# Interface edits in a minibinder against a Microcystis aeruginosa antitoxin protein

A tryptophan on a helix was the most distinctive residue of the site, which also took in nearby strands and loops. The target was the antitoxin Xre/MbcA/ParS-like toxin-binding domain-containing protein of Microcystis aeruginosa, and the binder was a 94-residue minibinder. Nothing was assayed; all structures and effects on binding were computed.

Target sequence: MRLNHQVLGLSVNEELVYPAWQFIDGKVLSVLDQVLAVLKEDGAWTQMLFLLTGDIRLEGATPLEKLQKGEIEPVVLAAKCYGSHM

Starting binder: SPLTLKEIAEKLKKLAKEAKTNPEAKKEYDKLIKQAEELLTKIVLEMSKKYSPEEIAKKAEAILKEIGKAVPKLYKAFQAFIKAPGTGFYRLNN

Modelled complex:
């Protein structure tokens, strides 16, 4: 079983790359595992769509933007609701 | 011969209505979605070896056209990916 709870990766076969935006300001990386754990049953493209799309639960901001500001709990709550509305 | 992203999108377009009510059509639809996601990932991985993030963004227009709005979730995900702040990819396999 692959662990993608800590870092979002794009993989096929034996190749794996990581989008660089999750490493800007190390702060996002330090909390990203909490969000990815909630979304662990979703594929990488679904996880990226969540993180990069403005969300009404976040006042129109993206989850990535909120994480960069250190607002973790609202993002975790939004992630838990994500499958209910998609 | 493997399907192209455009061919997968065309098959999904034809199958979308039936997949709403037919479990076998739904199964095939979901299989094709997974195939499209895997192929897009492969395309991005190959581009990441050859092109800068700016070059990838320019090439993304053609890729979005191939996906079309037949796979709206994947279209939006890729569109969001190319607009994201930050640049490039890291390879952490060593």
């Amino acid at each position: 079983m692959r662990l993608n709870h800590q870092v979002l990766g794009l993989s096929v076969n034996e190749e794996l790359v990581y989008p660089a935006w999750q490493f800007i300001d190390g702060k996002v990386l330090s909390v990203l595992d909490q969000v990815l754990a909630v979304l662990k049953e979703d594929g990488a493209w679904t996880q990226m769509l969540f993180l990069l799309t403005g969300d009404i639960r976040l006042e129109g901001a993206t989850p990535l933007e909120k994480l960069q500001k250190g607002e973790i709990e609202p993002v975790v709550l939004a992630a838990k609701c994500y499958g209910s509305h998609m | 011969s493997p399907l192209t992203l455009k061919e997968i999108a065309e098959k999904l377009k034809k199958l979308a209505k039936e997949a709403k009510t037919n479990p076998e059509a739904k199964k095939e639809y979901d299989k094709l979605i997974k195939q499209a996601e895997e192929l897009l990932t492969k395309i991005v991985l190959e581009m990441s070896k050859k092109y800068s993030p700016e070059e990838i963004a320019k090439k993304a227009e053609a890729i979005l056209k191939e996906i079309g709005k037949a796979v709206p979730k994947l279209y939006k995900a890729f569109q969001a990916f190319i607009k994201a702040p930050g640049t490039g990819f890291y390879r952490l396999n060593n």

In the starting model, binder helices 2 and 4 gathered around target W45, while a binder loop formed backbone hydrogen bonds with target Y18 and A20. All edits were made in the binder, and each variant was compared with the baseline, the best design up to that point.

## F81M/G86D

F81M/G86D was predicted to enhance affinity greatly. On helix 4, the flexible methionine kept the phenylalanine's contacts with target W45 and M48 but gave up target P19. In the loop, aspartate lay against target A20 and W21, where glycine had made no lasting contact. Binder R91 also gained a salt bridge with target E15. Both edits were carried forward, their separate contributions unresolved.

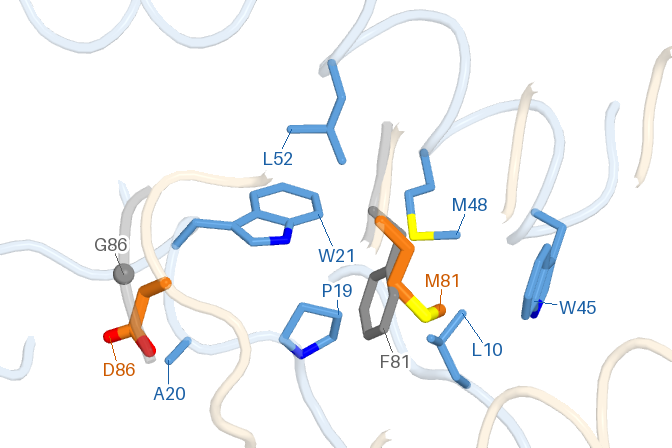
F81M/G86D, with old side chains in gray and new in orange, near target residues in blue, including A20, W21, W45 and M48. Each close-up shows one of several predicted models, with close polar atoms joined by dashes; a bond that most other predictions lack is treated as absent in the text.

## L74I

L74I produced looser predicted binding and was set aside. The helix 4 leucine had rested on target W45, which isoleucine only grazed. Branching closer to the backbone may have shortened its reach toward the ring.

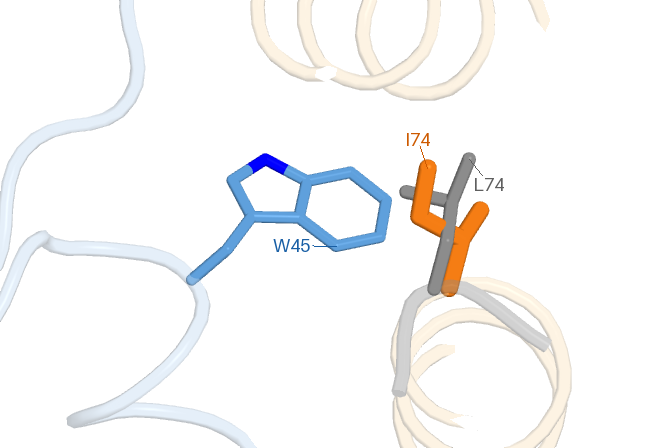
L74I beside target W45.

## V44F

Under V44F, modelled binding was better, and the edit joined the baseline. Neither side chain at this helix 2 position touched the target consistently, so direct contacts did not explain the gain. Binder K76 newly met target L49, perhaps because the larger ring adjusted the packing of the binder's helices.

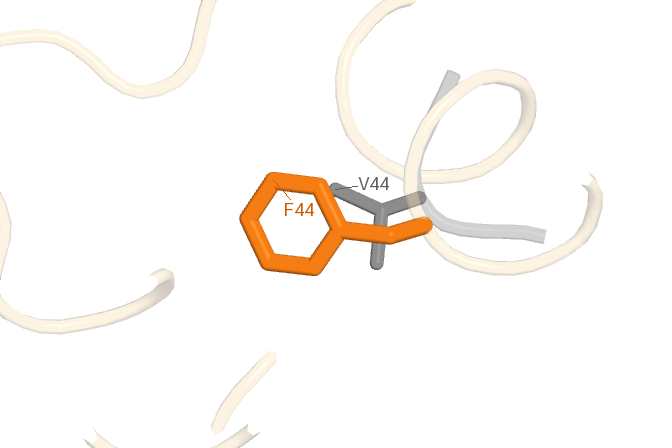
V44F, with no target residue near enough to be drawn.

## A36G/R91K

A36G/R91K was expected to disfavor complex formation strongly and was dropped. In the loop, arginine had only brushed target L16, V17 and Y18, whereas lysine contacted target V17 and formed a salt bridge with target E15. These gains did not account for the decline. Binder position 36 stayed off the interface, but glycine may have destabilized helix 2. Binder L74 also lost contact with target W45.

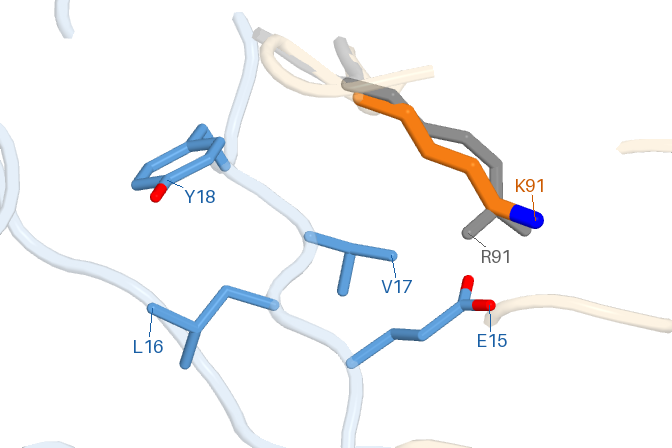
R91K near target E15, L16, V17 and Y18.

## K73S/G88D

With K73S/G88D, the baseline was roughly matched in predicted binding and stayed in place. The short serine on helix 4 nearly lost the lysine's contact with target L49, while the loop aspartate kept glycine's backbone hydrogen bond to target A20. New contacts from binder L45 to target V17 and binder F89 to target L10 may have offset any loss.

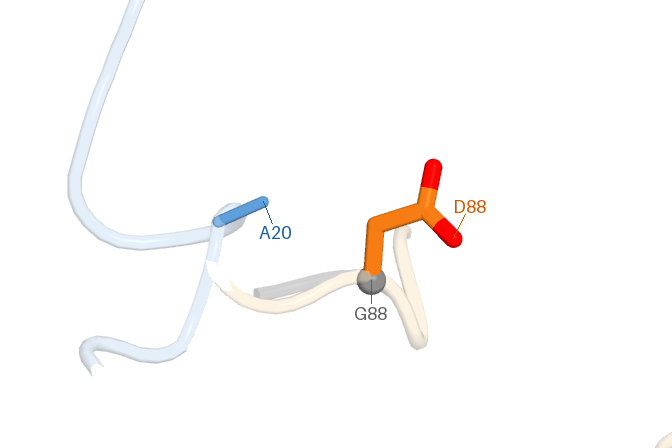
G88D beside target A20.

## D86Y/G88V

D86Y/G88V was predicted to reduce affinity sharply and was not kept. Tyrosine lost the aspartate's contact with target A20, although valine retained its backbone bond to that residue. Binder A84 and P85 separated from target W21 and L64, respectively, suggesting that the bulky ring, the branched valine or both had distorted the loop.

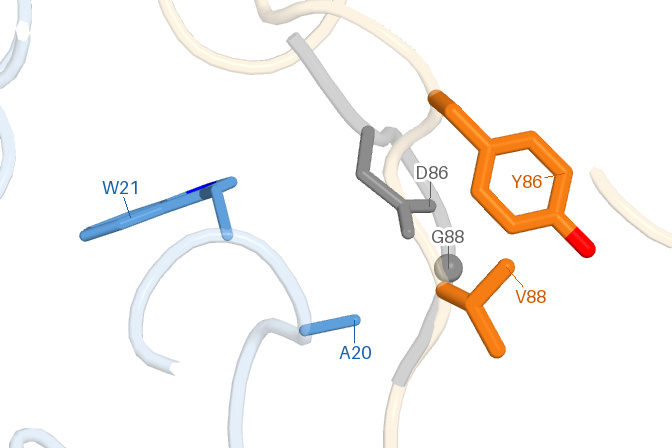
D86Y/G88V near target A20 and W21.

## T41L/D86W

T41L/D86W gave much looser computed binding and was discarded. On helix 2, leucine still touched target L10 and V12 but lacked the hydroxyl to preserve threonine's hydrogen bond with target W45. The loop tryptophan met target P19 and W21 in place of A20, while binder A84, P85 and F89 lost contacts. Either the missing bond or crowding in the loop could have been responsible.

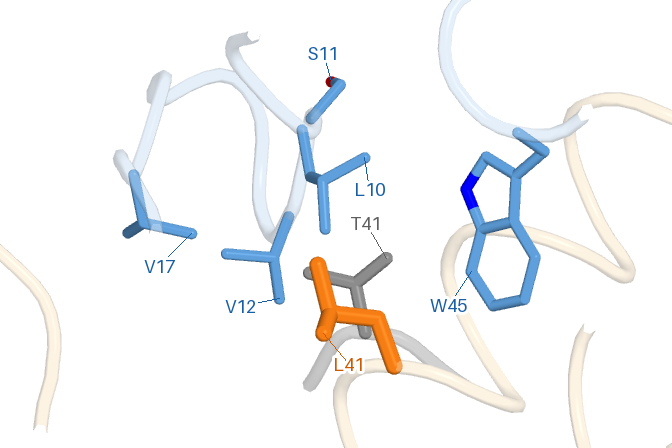
T41L among target L10, S11, V12, V17 and W45.

## P85E

Under P85E, predicted binding was worse, so proline was retained. The proline ring had leaned on target L64, whereas glutamate found no stable partner, and binder A84 lost target L52. A charged, flexible residue probably supplied neither the nonpolar surface nor the loop rigidity of proline.

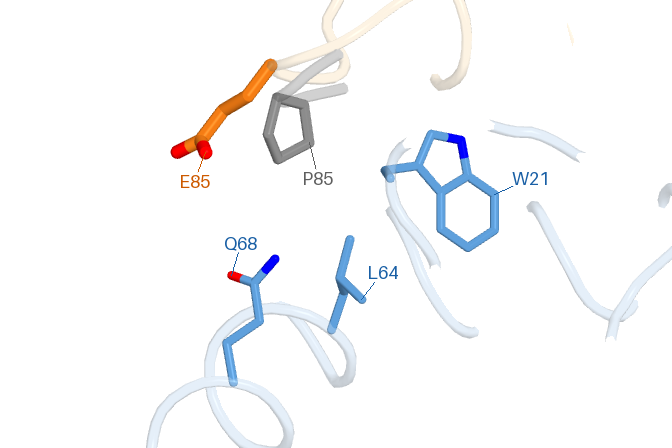
P85E near target W21, L64 and Q68.

## Y90I

Y90I was expected to leave complex formation essentially unaffected and was not adopted. Like tyrosine, isoleucine formed a backbone hydrogen bond with target Y18 and lay against target A20 and F23. This loop position apparently needed neither an aromatic ring nor a hydroxyl.

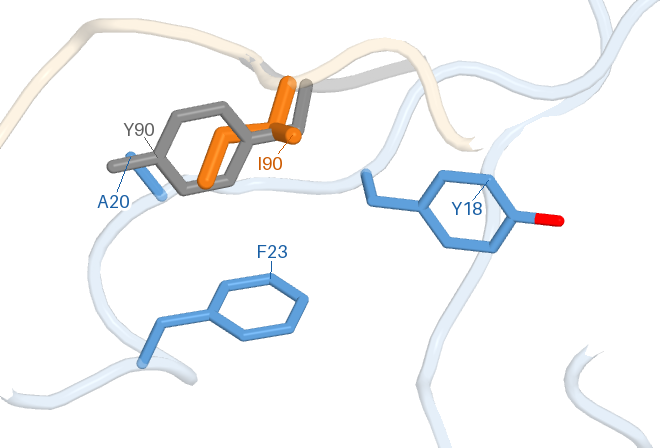
Y90I beside target Y18, A20 and F23.

## K76L/D86G

Against K76L/D86G, the baseline remained by far the better predicted binder. Leucine on helix 4 preserved the lysine's contact with target L49. Glycine in the loop lost target A20 and only skimmed target W21. Removal of the aspartate was thus the likelier cause, although it was not tested alone.

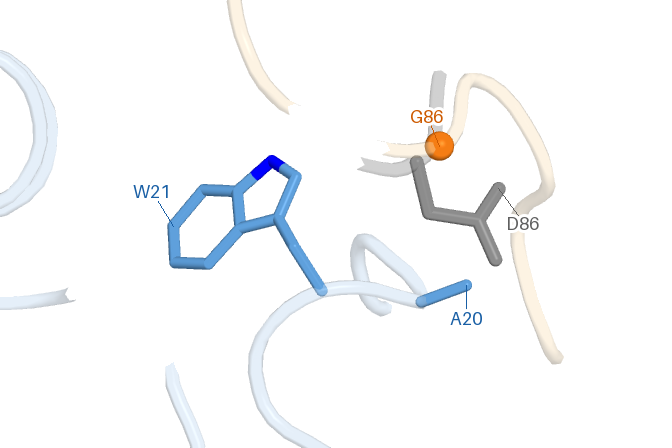
D86G near target A20 and W21.

## E37W/E38L

E37W/E38L was predicted to reduce affinity severely and was rejected. On helix 2, binder E37 had lain against target W45, and binder E38 had hydrogen-bonded to target S11. The variant could not be placed reliably on the target, leaving its contacts unknown. Added bulk and the loss of a polar partner were both possible causes.

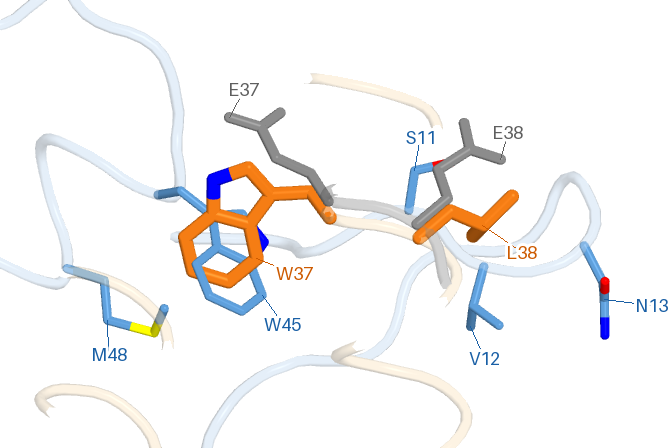
E37W/E38L laid onto the baseline's pose, near target S11, V12, N13, W45 and M48.

## L74I/G88N

L74I/G88N produced tighter predicted binding, and both edits entered the baseline. Isoleucine again made only marginal contact with target W45, and asparagine kept the backbone bond to target A20. Binder L45 and F89 gained target V17 and L10, respectively, though the same contacts had accompanied K73S/G88D without a net benefit. Because L74I alone had been unfavorable, asparagine probably drove the gain, but that earlier comparison predated V44F.

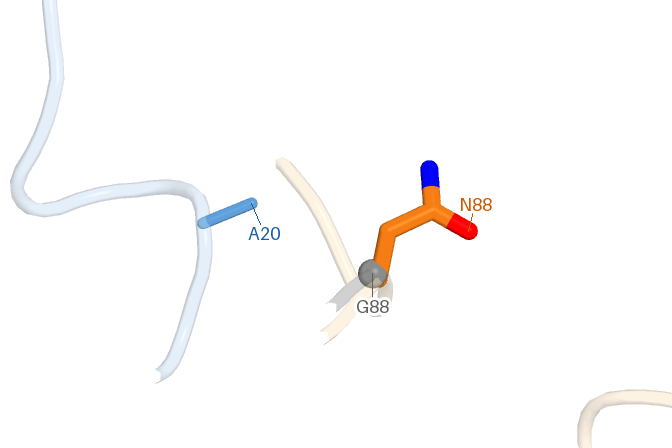
G88N beside target A20.

## K34A/E38N

Under K34A/E38N, modelled binding was about the same, and the baseline stood. On helix 2, position 34 had no persistent target contact as lysine or alanine. Asparagine replaced the glutamate's interactions with target S11 by a hydrogen bond to that residue's backbone and a contact with target V12, suggesting that a neutral polar group could serve here.

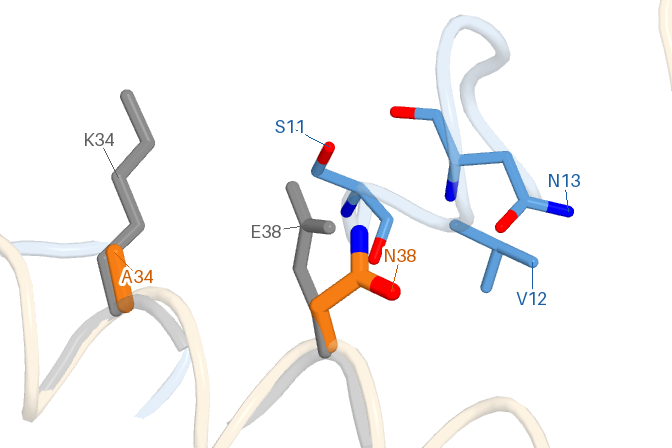
K34A/E38N with target S11, V12 and N13.

## K73G/F78A

K73G/F78A was expected to disfavor complex formation and was set aside. Glycine lost the lysine's contact, which in this baseline was with target T46. Alanine still touched target W45, but binder M81 no longer did. Trimming both side chains may have loosened helix 4 and thinned the nonpolar cover around the tryptophan.

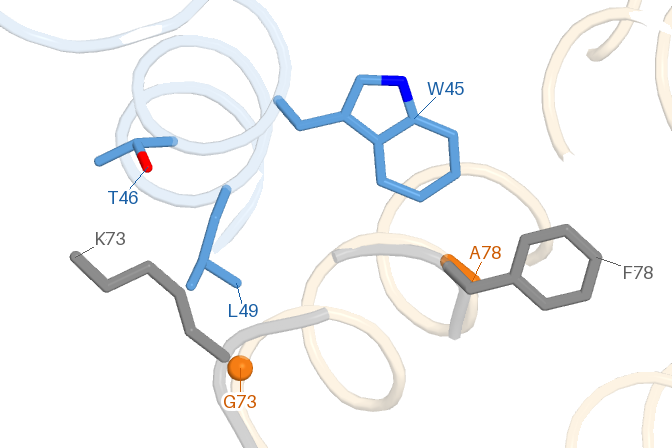
K73G/F78A near target W45, T46 and L49.

## L40M/P85S

Compared with L40M/P85S, the baseline was the better predicted binder and was retained. Methionine on helix 2 scarcely reached target W45, where leucine had fitted, and serine lost the proline's contact with target L64. Binder E37 also left target W45 as binder F44 and A80 arrived there, suggesting a shifted, less favorable fit.

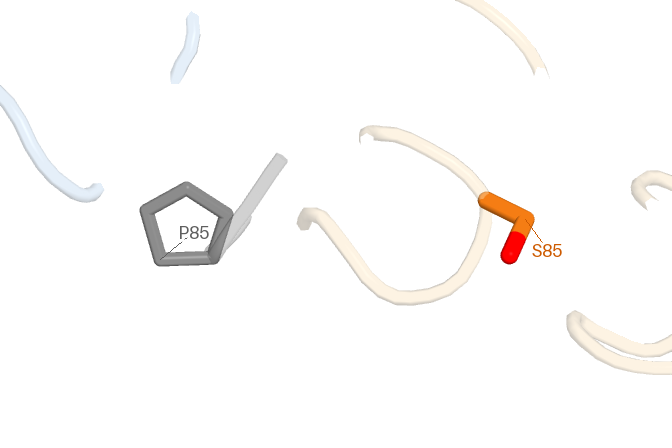
P85S, with the old binder laid onto the new pose and no target residue near enough to be drawn.

## K73Y/Y90M

K73Y/Y90M was predicted to roughly preserve affinity and was not carried forward. Tyrosine exchanged the lysine's contact with target T46 for glancing ones with target W45, T46 and L49. Methionine lost target A20 but kept target F23 and the backbone bond to target Y18. Both binder positions again appeared tolerant.

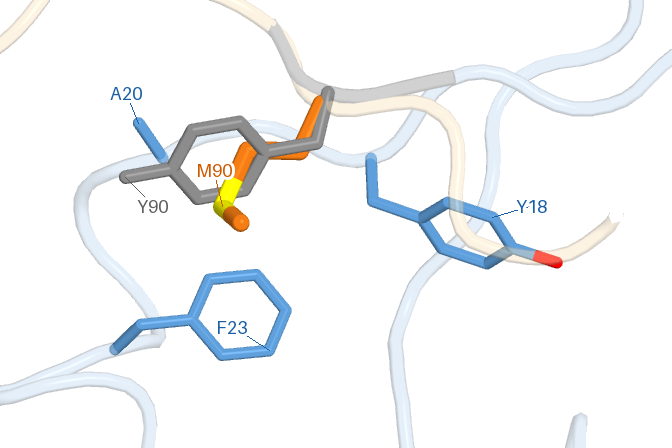
Y90M beside target Y18, A20 and F23.

## M81Q/D86L

M81Q/D86L gave far looser computed binding and was dropped. Glutamine kept target M48 and hydrogen-bonded to target W21 but lost target W45. Leucine touched target A20 as well as W21, the aspartate's partner in this baseline. A polar amide in a hydrophobic patch, the loss of aspartate from the loop, or both may have outweighed the new contacts.

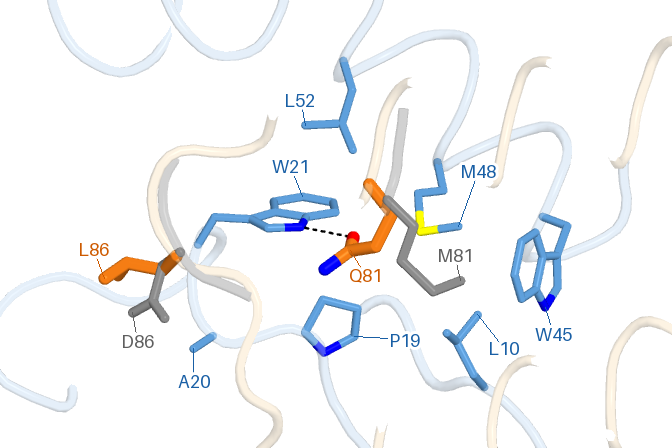
M81Q/D86L among target residues including A20, W21, W45 and M48.

## Final design and the target's preferences

The best design carried V44F/L74I/M81-containing helices and an edited loop, in full V44F/L74I/F81M/G86D/G88N. It was predicted to bind far better than the starting binder, with a confidently modelled interface.

Final binder: SPLTLKEIAEKLKKLAKEAKTNPEAKKEYDKLIKQAEELLTKIFLEMSKKYSPEEIAKKAEAILKEIGKAVPKIYKAFQAMIKAPDTNFYRLNN

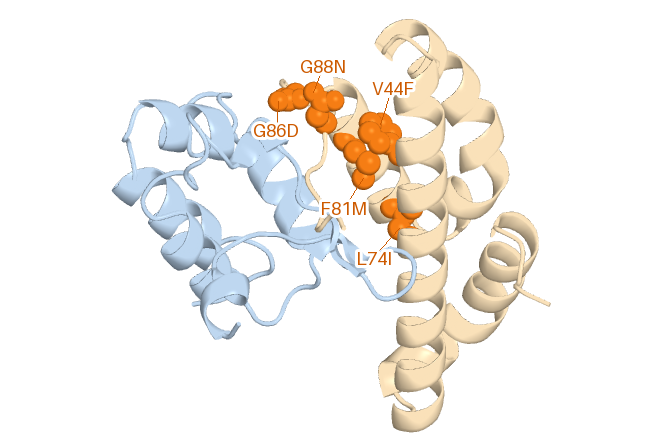
The final complex, with the target in pale blue, the binder in pale orange and side chains that differ from the start as orange spheres.

The predictions favored a largely nonpolar enclosure of target W45 by binder L40, A77, F78 and M81, joined by binder E37 and a hydrogen bond from binder T41. They also favored a polar residue at binder position 38 to bond with target S11, and phenylalanine at position 44 despite its lack of lasting target contact.

In the binder loop, the preferred arrangement placed P85 against target L64, D86 beside target W21, and F89 across target L10, V17, Y18 and P19. Binder positions 88 and 90 supplied backbone bonds to target A20 and Y18, with asparagine apparently best at 88 and tyrosine, isoleucine or methionine acceptable at 90.

The predictions argued against replacing binder P85 with a polar residue, introducing glycine into the helices, or placing bulky hydrophobic residues at positions 37 and 38 together. Every variant that replaced binder D86 was predicted to bind far worse. Apart from P85E, these warnings rested on paired edits, so the blame on any single position remained an inference.